# Substitutions in a minibinder against D-aminoacyl-tRNA deacylase

The target is D-aminoacyl-tRNA deacylase from an unclassified bacterium.

Target sequence: MIALIQRVASSSVSINNVIKSQTSSLGLLIFLCITKNDSEKDVNILYNKISNFRIFADNQKKMNLSIKDVNGSIMIVSQFTLCGNTDNGRRPSFERAADPTVAKKLYNFFINMFKTNNFIVESGEFGEDMDISLINTGPSTFYFETNEHDK

Starting binder sequence: HLIMVFRGGLQLDIDLRRRDGADDRATPAGAARAQALTMRIIMRVASTARKVLARDPNPTEAEMARAVQRELDSFEREEPGYVADLRVTREPN

Predicted complex (target, then binder):
């Protein structure tokens, strides 16, 4: 399971030029890709990593605070291109990506994990072509990947 | 500043910056270029890290750093205006 995370001042998701969801406060934008053999265990691993990761500045401008410490908002979108393999040529391969039915189930489980833990959560629409706008609060990009051997 | 986390608590800290010290985010076009370059690095480094982990599920920090550094050296040849500094660490459980 792959998460690409950007620290943002704001984010929005639009479908067909209509804003579907948005955040207007300091938080995270999470791009999620579900790989083959992922399970709820991978969701738990990513949830614990993301919720505890100290990437927000404190009063002394040191990165000591988590998303929970700042009461930040979370935007979650599906991004299957994160599962892309570019090893053998100019055309990416996506055979690592899970079946869409399994992927949607785990995507929703991931969103609900944050919601049931009292995070402020917004989401895109799974499998839709989305236009994503964000204001990144510095070049803070984080990549998390789980592995089936770590399960 | 890019942080990539893999199995066993392996953490790759990659600092991509312009060689001349300019800030790409000062303009919308520069910000878009920096994001595109960052995505290219993520995909290449993730692929390299997966290959290392497939061969040895518990590599040393030095083994991972060597493999990833070769990838970053190749990137710097393709993008000579940029420097990618690497640090590999392992988080305790």
């Amino acid at each position: 399971m792959i998460a690409l995370i950007q620290r943002v001042a704001s984010s929005s998701v639009s479908i067909n030029n209509v804003i579907k969801s948005q955040t207007s406060s300091l938080g995270l934008l999470i791009f999620l890709c579900i790989t083959k053999n992922d399970s709820e265990k991978d969701v738990n691993i990513l949830y614990n990593k993301i919720s505890n990761f100290r990437i927000f500045a404190d009063n002394q401008k040191k990165m000591n605070l988590s998303i929970k410490d700042v009461n930040g908002s979370i935007m979650i979108v599906s991004q299957f291109t994160l599962c892309g393999n570019t090893d053998n040529g100019r055309r990416p391969s996506f055979e690592r990506a899970a079946d869409p039915t399994v992927a949607k189930k785990l995507y929703n489980f991931f969103i609900n994990m944050f919601k049931t833990n009292n995070f402020i959560v917004e989401s895109g629409e799974f499998g839709e072509d989305m236009d994503i706008s964000l204001i990144n609060t510095g070049p803070s990009t984080f990549y998390f990947e789980t592995n089936e051997h770590d399960k | 500043h890019l942080i990539m986390v893999f199995r066993g608590g392996l953490q790759l800290d990659i600092d991509l910056r312009r060689r001349d010290g300019a800030d790409d985010r000062a303009t919308p076009a520069g910000a878009a270029r920096a994001q595109a370059l960052t995505m290219r690095i993520i995909m290449r480094v993730a692929s390299t890290a997966r290959k290392v982990l497939a061969r040895d599920p518990n590599p040393t920090e030095a083994e991972m750093a060597r493999a990833v550094q070769r990838e970053l050296d190749s990137f710097e040849r393709e993008e000579p205006g940029y420097v990618a500094d690497l640090r590999v660490t392992r988080e305790p459980n």

Every effect reported here rests on how a predicted interface scores, so structures and outcomes alike are computed rather than measured.

Step 1. I42L and M43N together score below the starting design, which remains the reference. Both sit on the binder's first helix, where I42 rests against target L4 and Y143, and M43 against target G84. The variant cannot be placed on the target with confidence, so its contacts are unknown. Reshaping one nonpolar side chain and making its neighbor polar may spoil the fit of the helix.

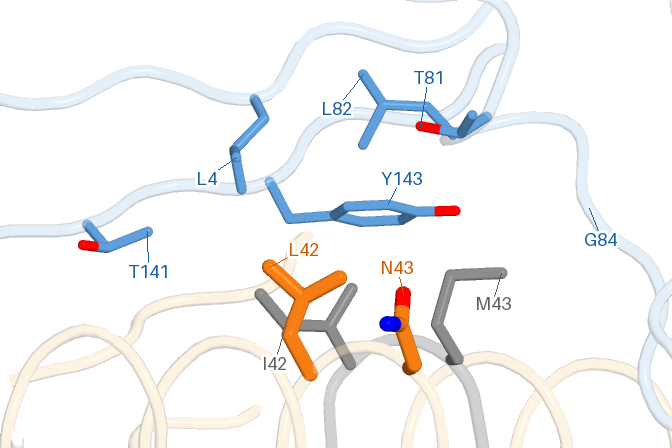
Binder I42L and M43N near target L4, G84 and Y143, with old side chains in gray, new ones in orange and target residues in blue. Only one of the repeated predictions is pictured each time, with dashes for its possible hydrogen bonds; a bond that most other predictions lack is treated as absent in the text.

Step 2. The pair R25W and A46R is predicted to be advantageous and gives a new reference. In a binder loop, R25 touches only target P139, whereas the broad ring of W25 also covers N136. On the helix, R46 keeps alanine's contact with target Y143 and adds hydrogen bonds to that residue and to the backbone of L82 and G84. Binder K51 loses its salt bridge to target D87. Either substitution could account for the gain.

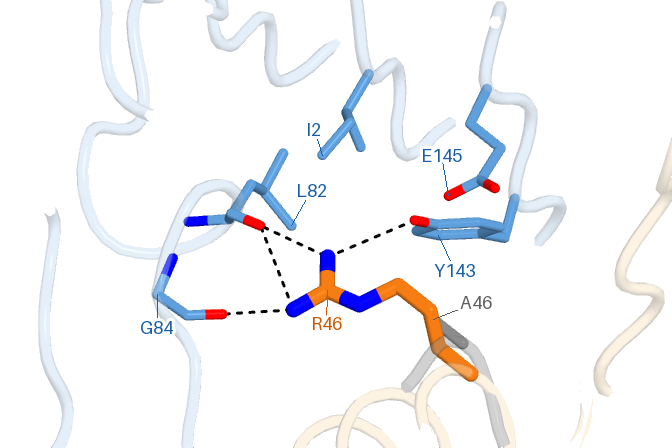
Binder A46R with target L82, G84 and Y143.

Step 3. Combining Q35M, R46Y and R50N scores far below the reference, and none is kept. These helix positions supply polar links: Q35 to target Q6, R46 to target L82, G84 and Y143, and R50 a salt bridge to target E145. No reliable arrangement of the new complex emerges. Methionine cannot reproduce glutamine's hydrogen bonding and asparagine has no charge, so several links are probably lost at once.

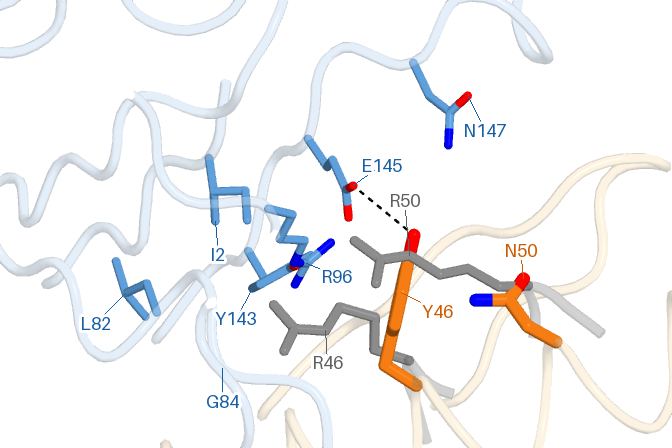
Binder R46Y and R50N with target L82, G84, R96, Y143 and E145.

Step 4. With M4E and V5M, the design scores above the reference and replaces it. The binder's first strand pairs edge to edge with the target strand that includes T141 to Y143, and it appears to slide by one residue. E4 now makes backbone hydrogen bonds to target T141 and Y143 and lies against F142, the role I3 has in the starting design. M5 gives up valine's backbone pairing and its contact with target F144, taking over the old M4 contact with Y143. Binder H1 trades its backbone bonds for other contacts with target P139, S140 and T141. The gain may owe more to this new register than to glutamate itself.

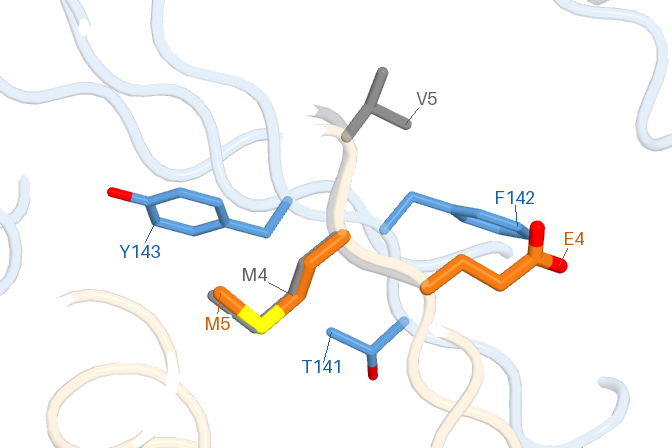
Binder M4E and V5M beside target T141, F142 and Y143, with the old binder laid onto the new pose.

Step 5. E4T with R46A scores above the reference, and both are carried forward. T4 keeps glutamate's strand contacts, and its branched side chain generally suits a β-strand. A46 retains only the packing on target Y143, giving up arginine's hydrogen bonds but also removing a positive charge near target R96. Binder F6 gains backbone pairing with target Y143, and binder M43 reaches target P92. The R46 hydrogen bonds seem dispensable, which hints that W25 matters in step 2.

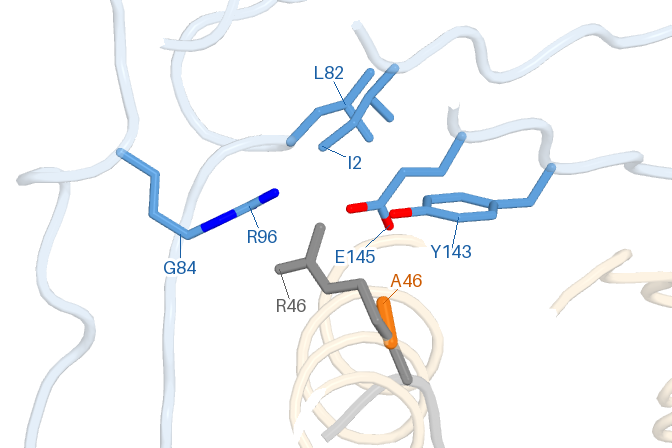
Binder R46A with target L82, G84, R96 and Y143.

Step 6. W25M, Q35N and A46V are predicted to be severely damaging as a group, so the reference stands. M25 keeps target P139 but loses N136, while N35 still bonds to target Q6 and V46 still meets target Y143. Elsewhere, binder F6 loses its backbone bond to Y143 and binder M43 leaves target G84. The smaller loop residue may contribute, and valine may nudge the helix away, but the effects cannot be separated.

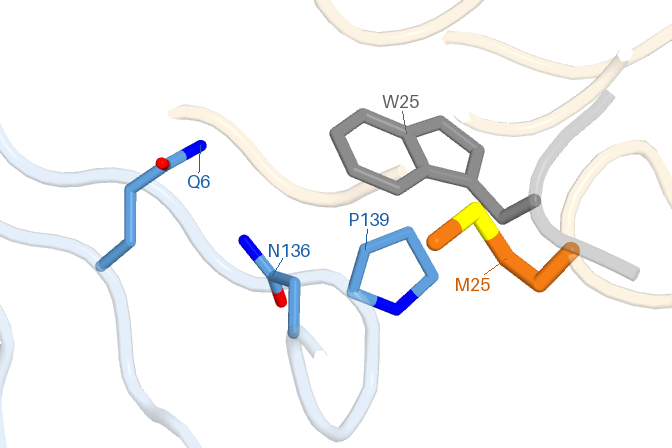
Binder W25M near target Q6, N136 and P139.

Step 7. The set T4I, F6V and W25G scores far below the reference and is dropped. Binder F6 lies against target F53 and F144, and W25 against target N136 and P139; neither V6 nor G25 holds a steady contact. The binder shifts, with I4 touching target Y143 and H1 recovering its original backbone bonds, as though the strand has slipped back. The two aromatic rings plausibly help hold the newer register.

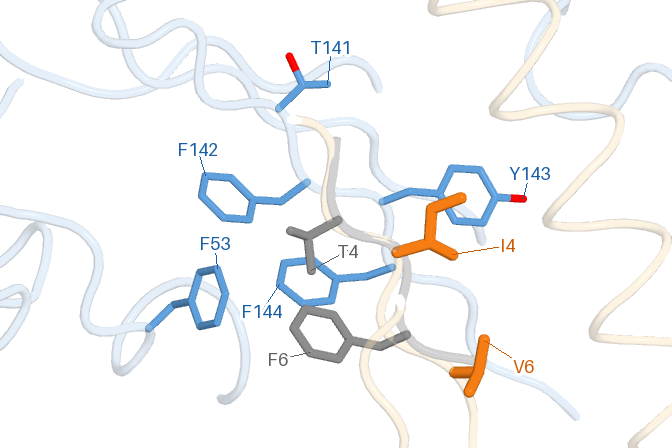
Binder T4I and F6V with target F53, F142, Y143 and F144.

Step 8. Together, L2E, T4I and R7I are predicted to be advantageous, and this variant becomes the reference. All lie on the binder's first strand. E2 keeps leucine's backbone bonds to target P139 and T141 and adds a hydrogen bond to S140. I4 preserves threonine's pairing and offers a more hydrophobic surface to target F142. I7 loses arginine's salt bridge to target E145 but still packs there, and binder F6 extends its backbone pairing to E145. Binder K51 also regains its salt bridge to target D87. Since T4I appears here too, it is unlikely to explain step 7 alone.

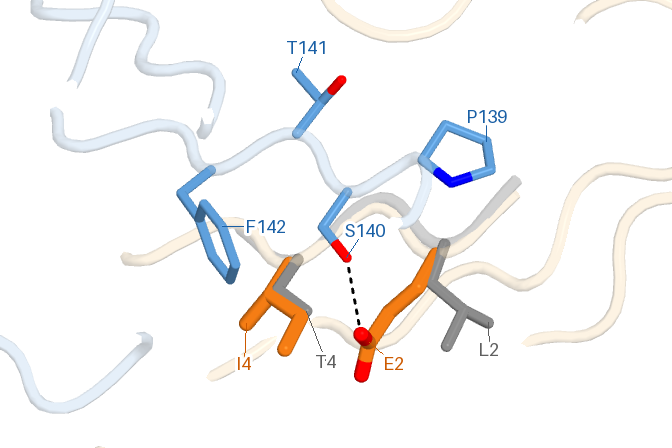
Binder T4I and L2E along target P139, S140, T141 and F142.

Step 9. I4V, I7V and Q35T put the score far below the reference, which is retained. V4 makes the same contacts as isoleucine with one carbon fewer, and V7 touches target Y143 instead of E145. On the helix, T35 loses the hydrogen bond to target Q6, probably for lack of reach. Binder W25 also leaves target N136, and binder S47 swaps target T86 for D87. Three shorter side chains seem to loosen several parts of the interface together.

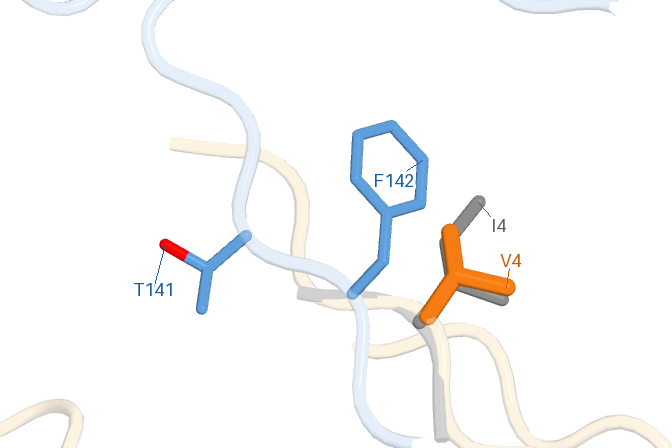
Binder I4V beside target T141 and F142.

Step 10. A design carrying I7L and W25G scores below the reference and is set aside. L7 packs against target E145 just as isoleucine does, but glycine has no side chain to cover target N136 and P139. Binder S47 also loses its bonds to target T86. The missing tryptophan is the likelier cause, in line with steps 6 and 7, although it is never changed alone.

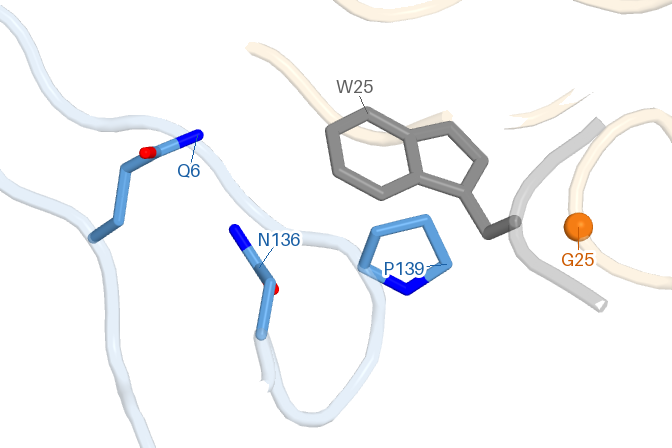
Binder W25G near target Q6, N136 and P139.

Step 11. The predicted effect of I42F with K51N is strongly damaging, and neither is adopted. F42 keeps the helix's contacts with target L4 and Y143 and adds T141. N51 replaces lysine's packing and salt bridge at target D87 with a hydrogen bond. The contacts alone hardly explain so large a fall; the ring may crowd the space between helix and sheet, or the lost charge may matter.

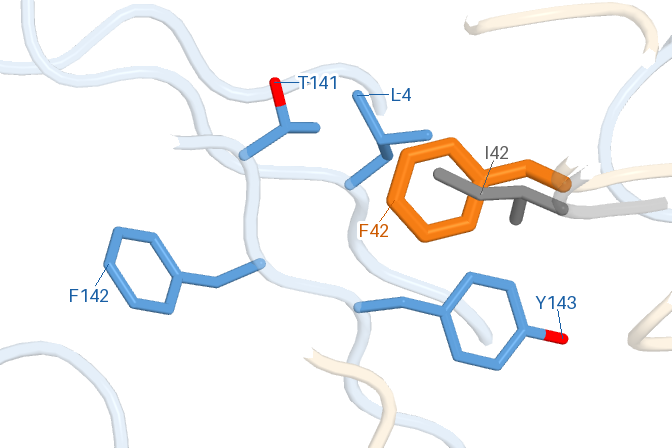
Binder I42F with target L4, T141 and Y143.

Step 12. I4E plus M5Q scores below the reference, leaving it in place. The strand pairing survives, with E4 still against target F142 and Q5 against target Y143, but binder E2 loses its bond to target S140. Polar side chains are probably poorer partners for these aromatic residues. This fits step 4 if the gain with E4 there comes from the change of register.

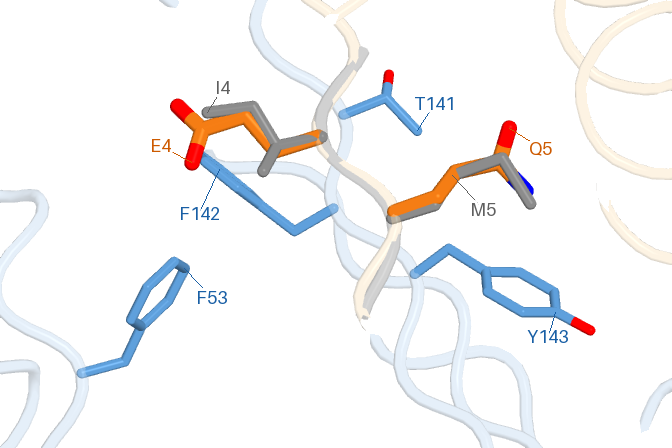
Binder I4E and M5Q with target F53, F142 and Y143.

Step 13. I3L, S47T and E78A are jointly predicted to be damaging and are not kept. On the strand, L3 settles against target T141, which isoleucine only grazes. On the first helix, T47 preserves serine's bonds to target T86 and adds packing on D87. Position 78, on the second helix, has no lasting target contact either way. Apart from a lost bond between binder E2 and target S140, the contacts offer little explanation.

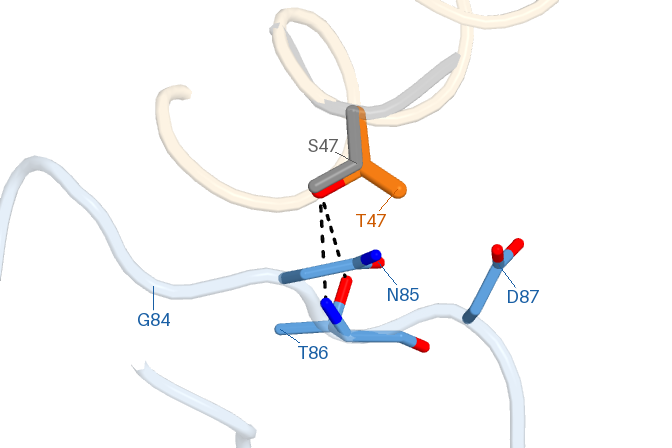
Binder S47T with target G84, N85, T86 and D87.

Step 14. With E2L, I4V and M39T, the score falls below the reference, so all three are discarded. L2 keeps the backbone pairing but has no polar side chain for target S140, and V4 again preserves isoleucine's contacts. On the helix, the short T39 no longer reaches target L4 as methionine does. Binder S47 lets go of target T86 as well. These losses may add up even with the strand still paired.

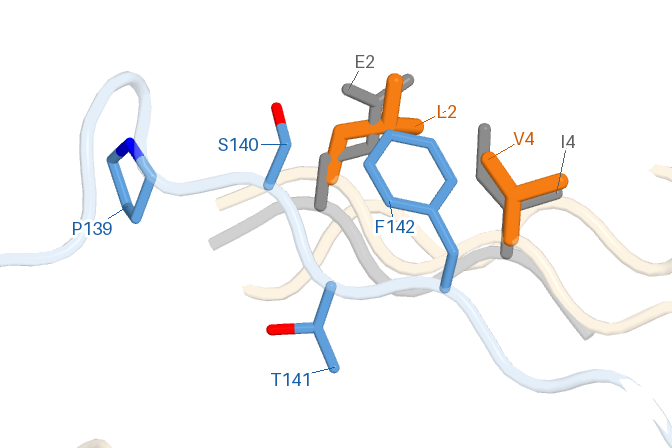
Binder I4V and E2L along target P139, S140, T141 and F142.

Step 15. The combination I4Y, F6S and E78Q scores below the reference and goes no further. Y4 spreads over target F53, F142 and F144. S6 keeps its backbone bonds and touches F144, but exchanges F53 for a hydrogen bond to target K49. Q78, like glutamate, stays clear of the target. A ring at position 4 apparently does not make up for removing the one at position 6.

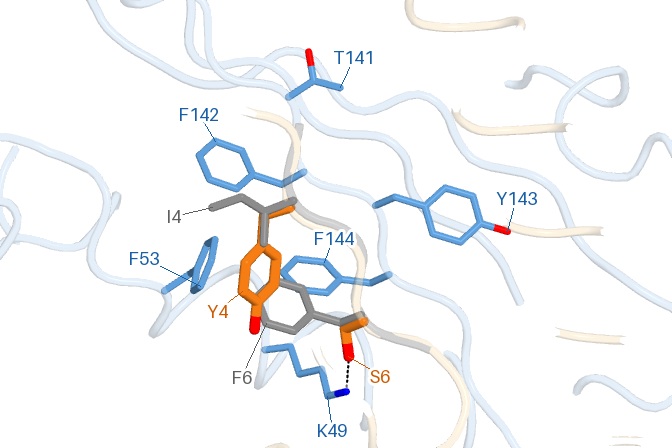
Binder I4Y and F6S with target K49, F53, F142 and F144.

Step 16. M5Y and M43Y are predicted to be highly damaging together, and the reference is unchanged. Y5 keeps the strand's contact with target Y143 and adds a hydrogen bond to E145. Y43 keeps methionine's contacts with target G84 and P92, adds N85 and T86, and bonds to the N85 backbone. However, binder E2 loses target S140, and binder S47 loses the target T86 backbone. Rigid rings may fit less well than flexible methionines, however much they touch.

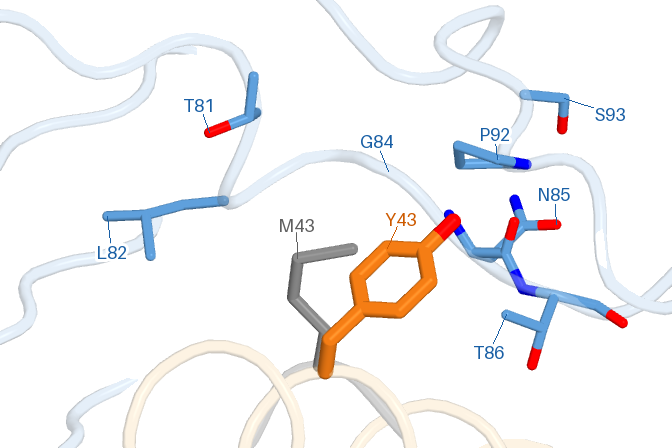
Binder M43Y with target G84, N85, T86 and P92.

Step 17. I3V, M5F and K51I score below the reference and are not carried forward. V3 packs against target T141, and F5 takes methionine's place on target Y143. I51 still touches target D87 but cannot form lysine's salt bridge. The binder's E2 bond to target S140 and one S47 bond to target T86 also disappear. As in step 11, leaving D87 without this positive partner is a plausible cost.

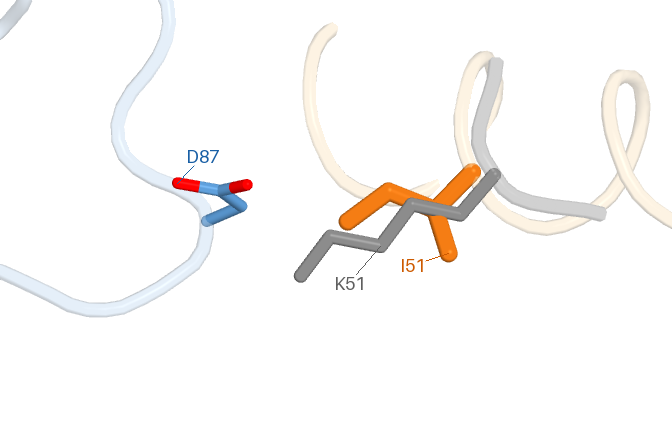
Binder K51I beside target D87.

The best design is the reference from step 8, which carries L2E, M4I, V5M, R7I and R25W. It scores far above the starting design, and its interface is predicted with confidence.

Final binder sequence: HEIIMFIGGLQLDIDLRRRDGADDWATPAGAARAQALTMRIIMRVASTARKVLARDPNPTEAEMARAVQRELDSFEREEPGYVADLRVTREPN

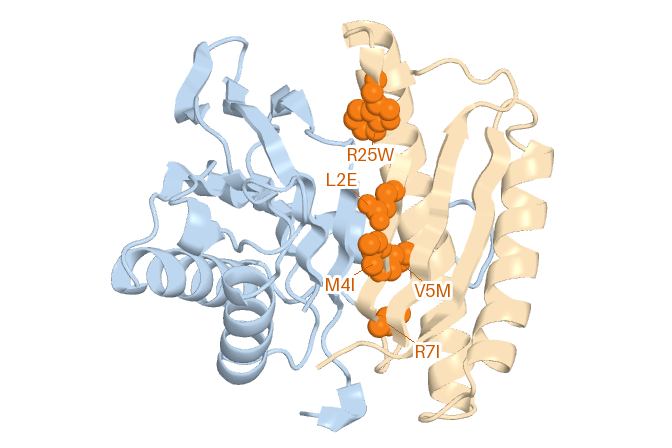
The whole final complex, with the target in pale blue, the binder in pale orange and side chains that differ from the start as orange spheres.

The predictions favor a binder that extends the target's sheet, with binder positions 2, 4 and 6 pairing along the backbone from target P139 to E145. Position 2 suits a glutamate that can bond to target S140. The rest of this strand is largely hydrophobic: isoleucine at 4 against target F142, methionine at 5 against Y143, phenylalanine at 6 against F53 and F144, and isoleucine at 7 against E145. In the binder loop, a tryptophan at 25 covers target N136 and P139.

On the helix, the favored design has nonpolar M39, I42, M43 and a small A46 facing target L4, Y143, G84 and P92. Polar links surround them: binder Q35 to target Q6, S47 to T86, R50 to E145 and K51 to D87. Because substitutions always come in groups, each preference is an inference. The predictions argue against shrinking binder F6 or W25, making positions 4 and 5 polar, removing the charge at 51, or placing aromatic rings at 42 or 43, even where the change adds contacts.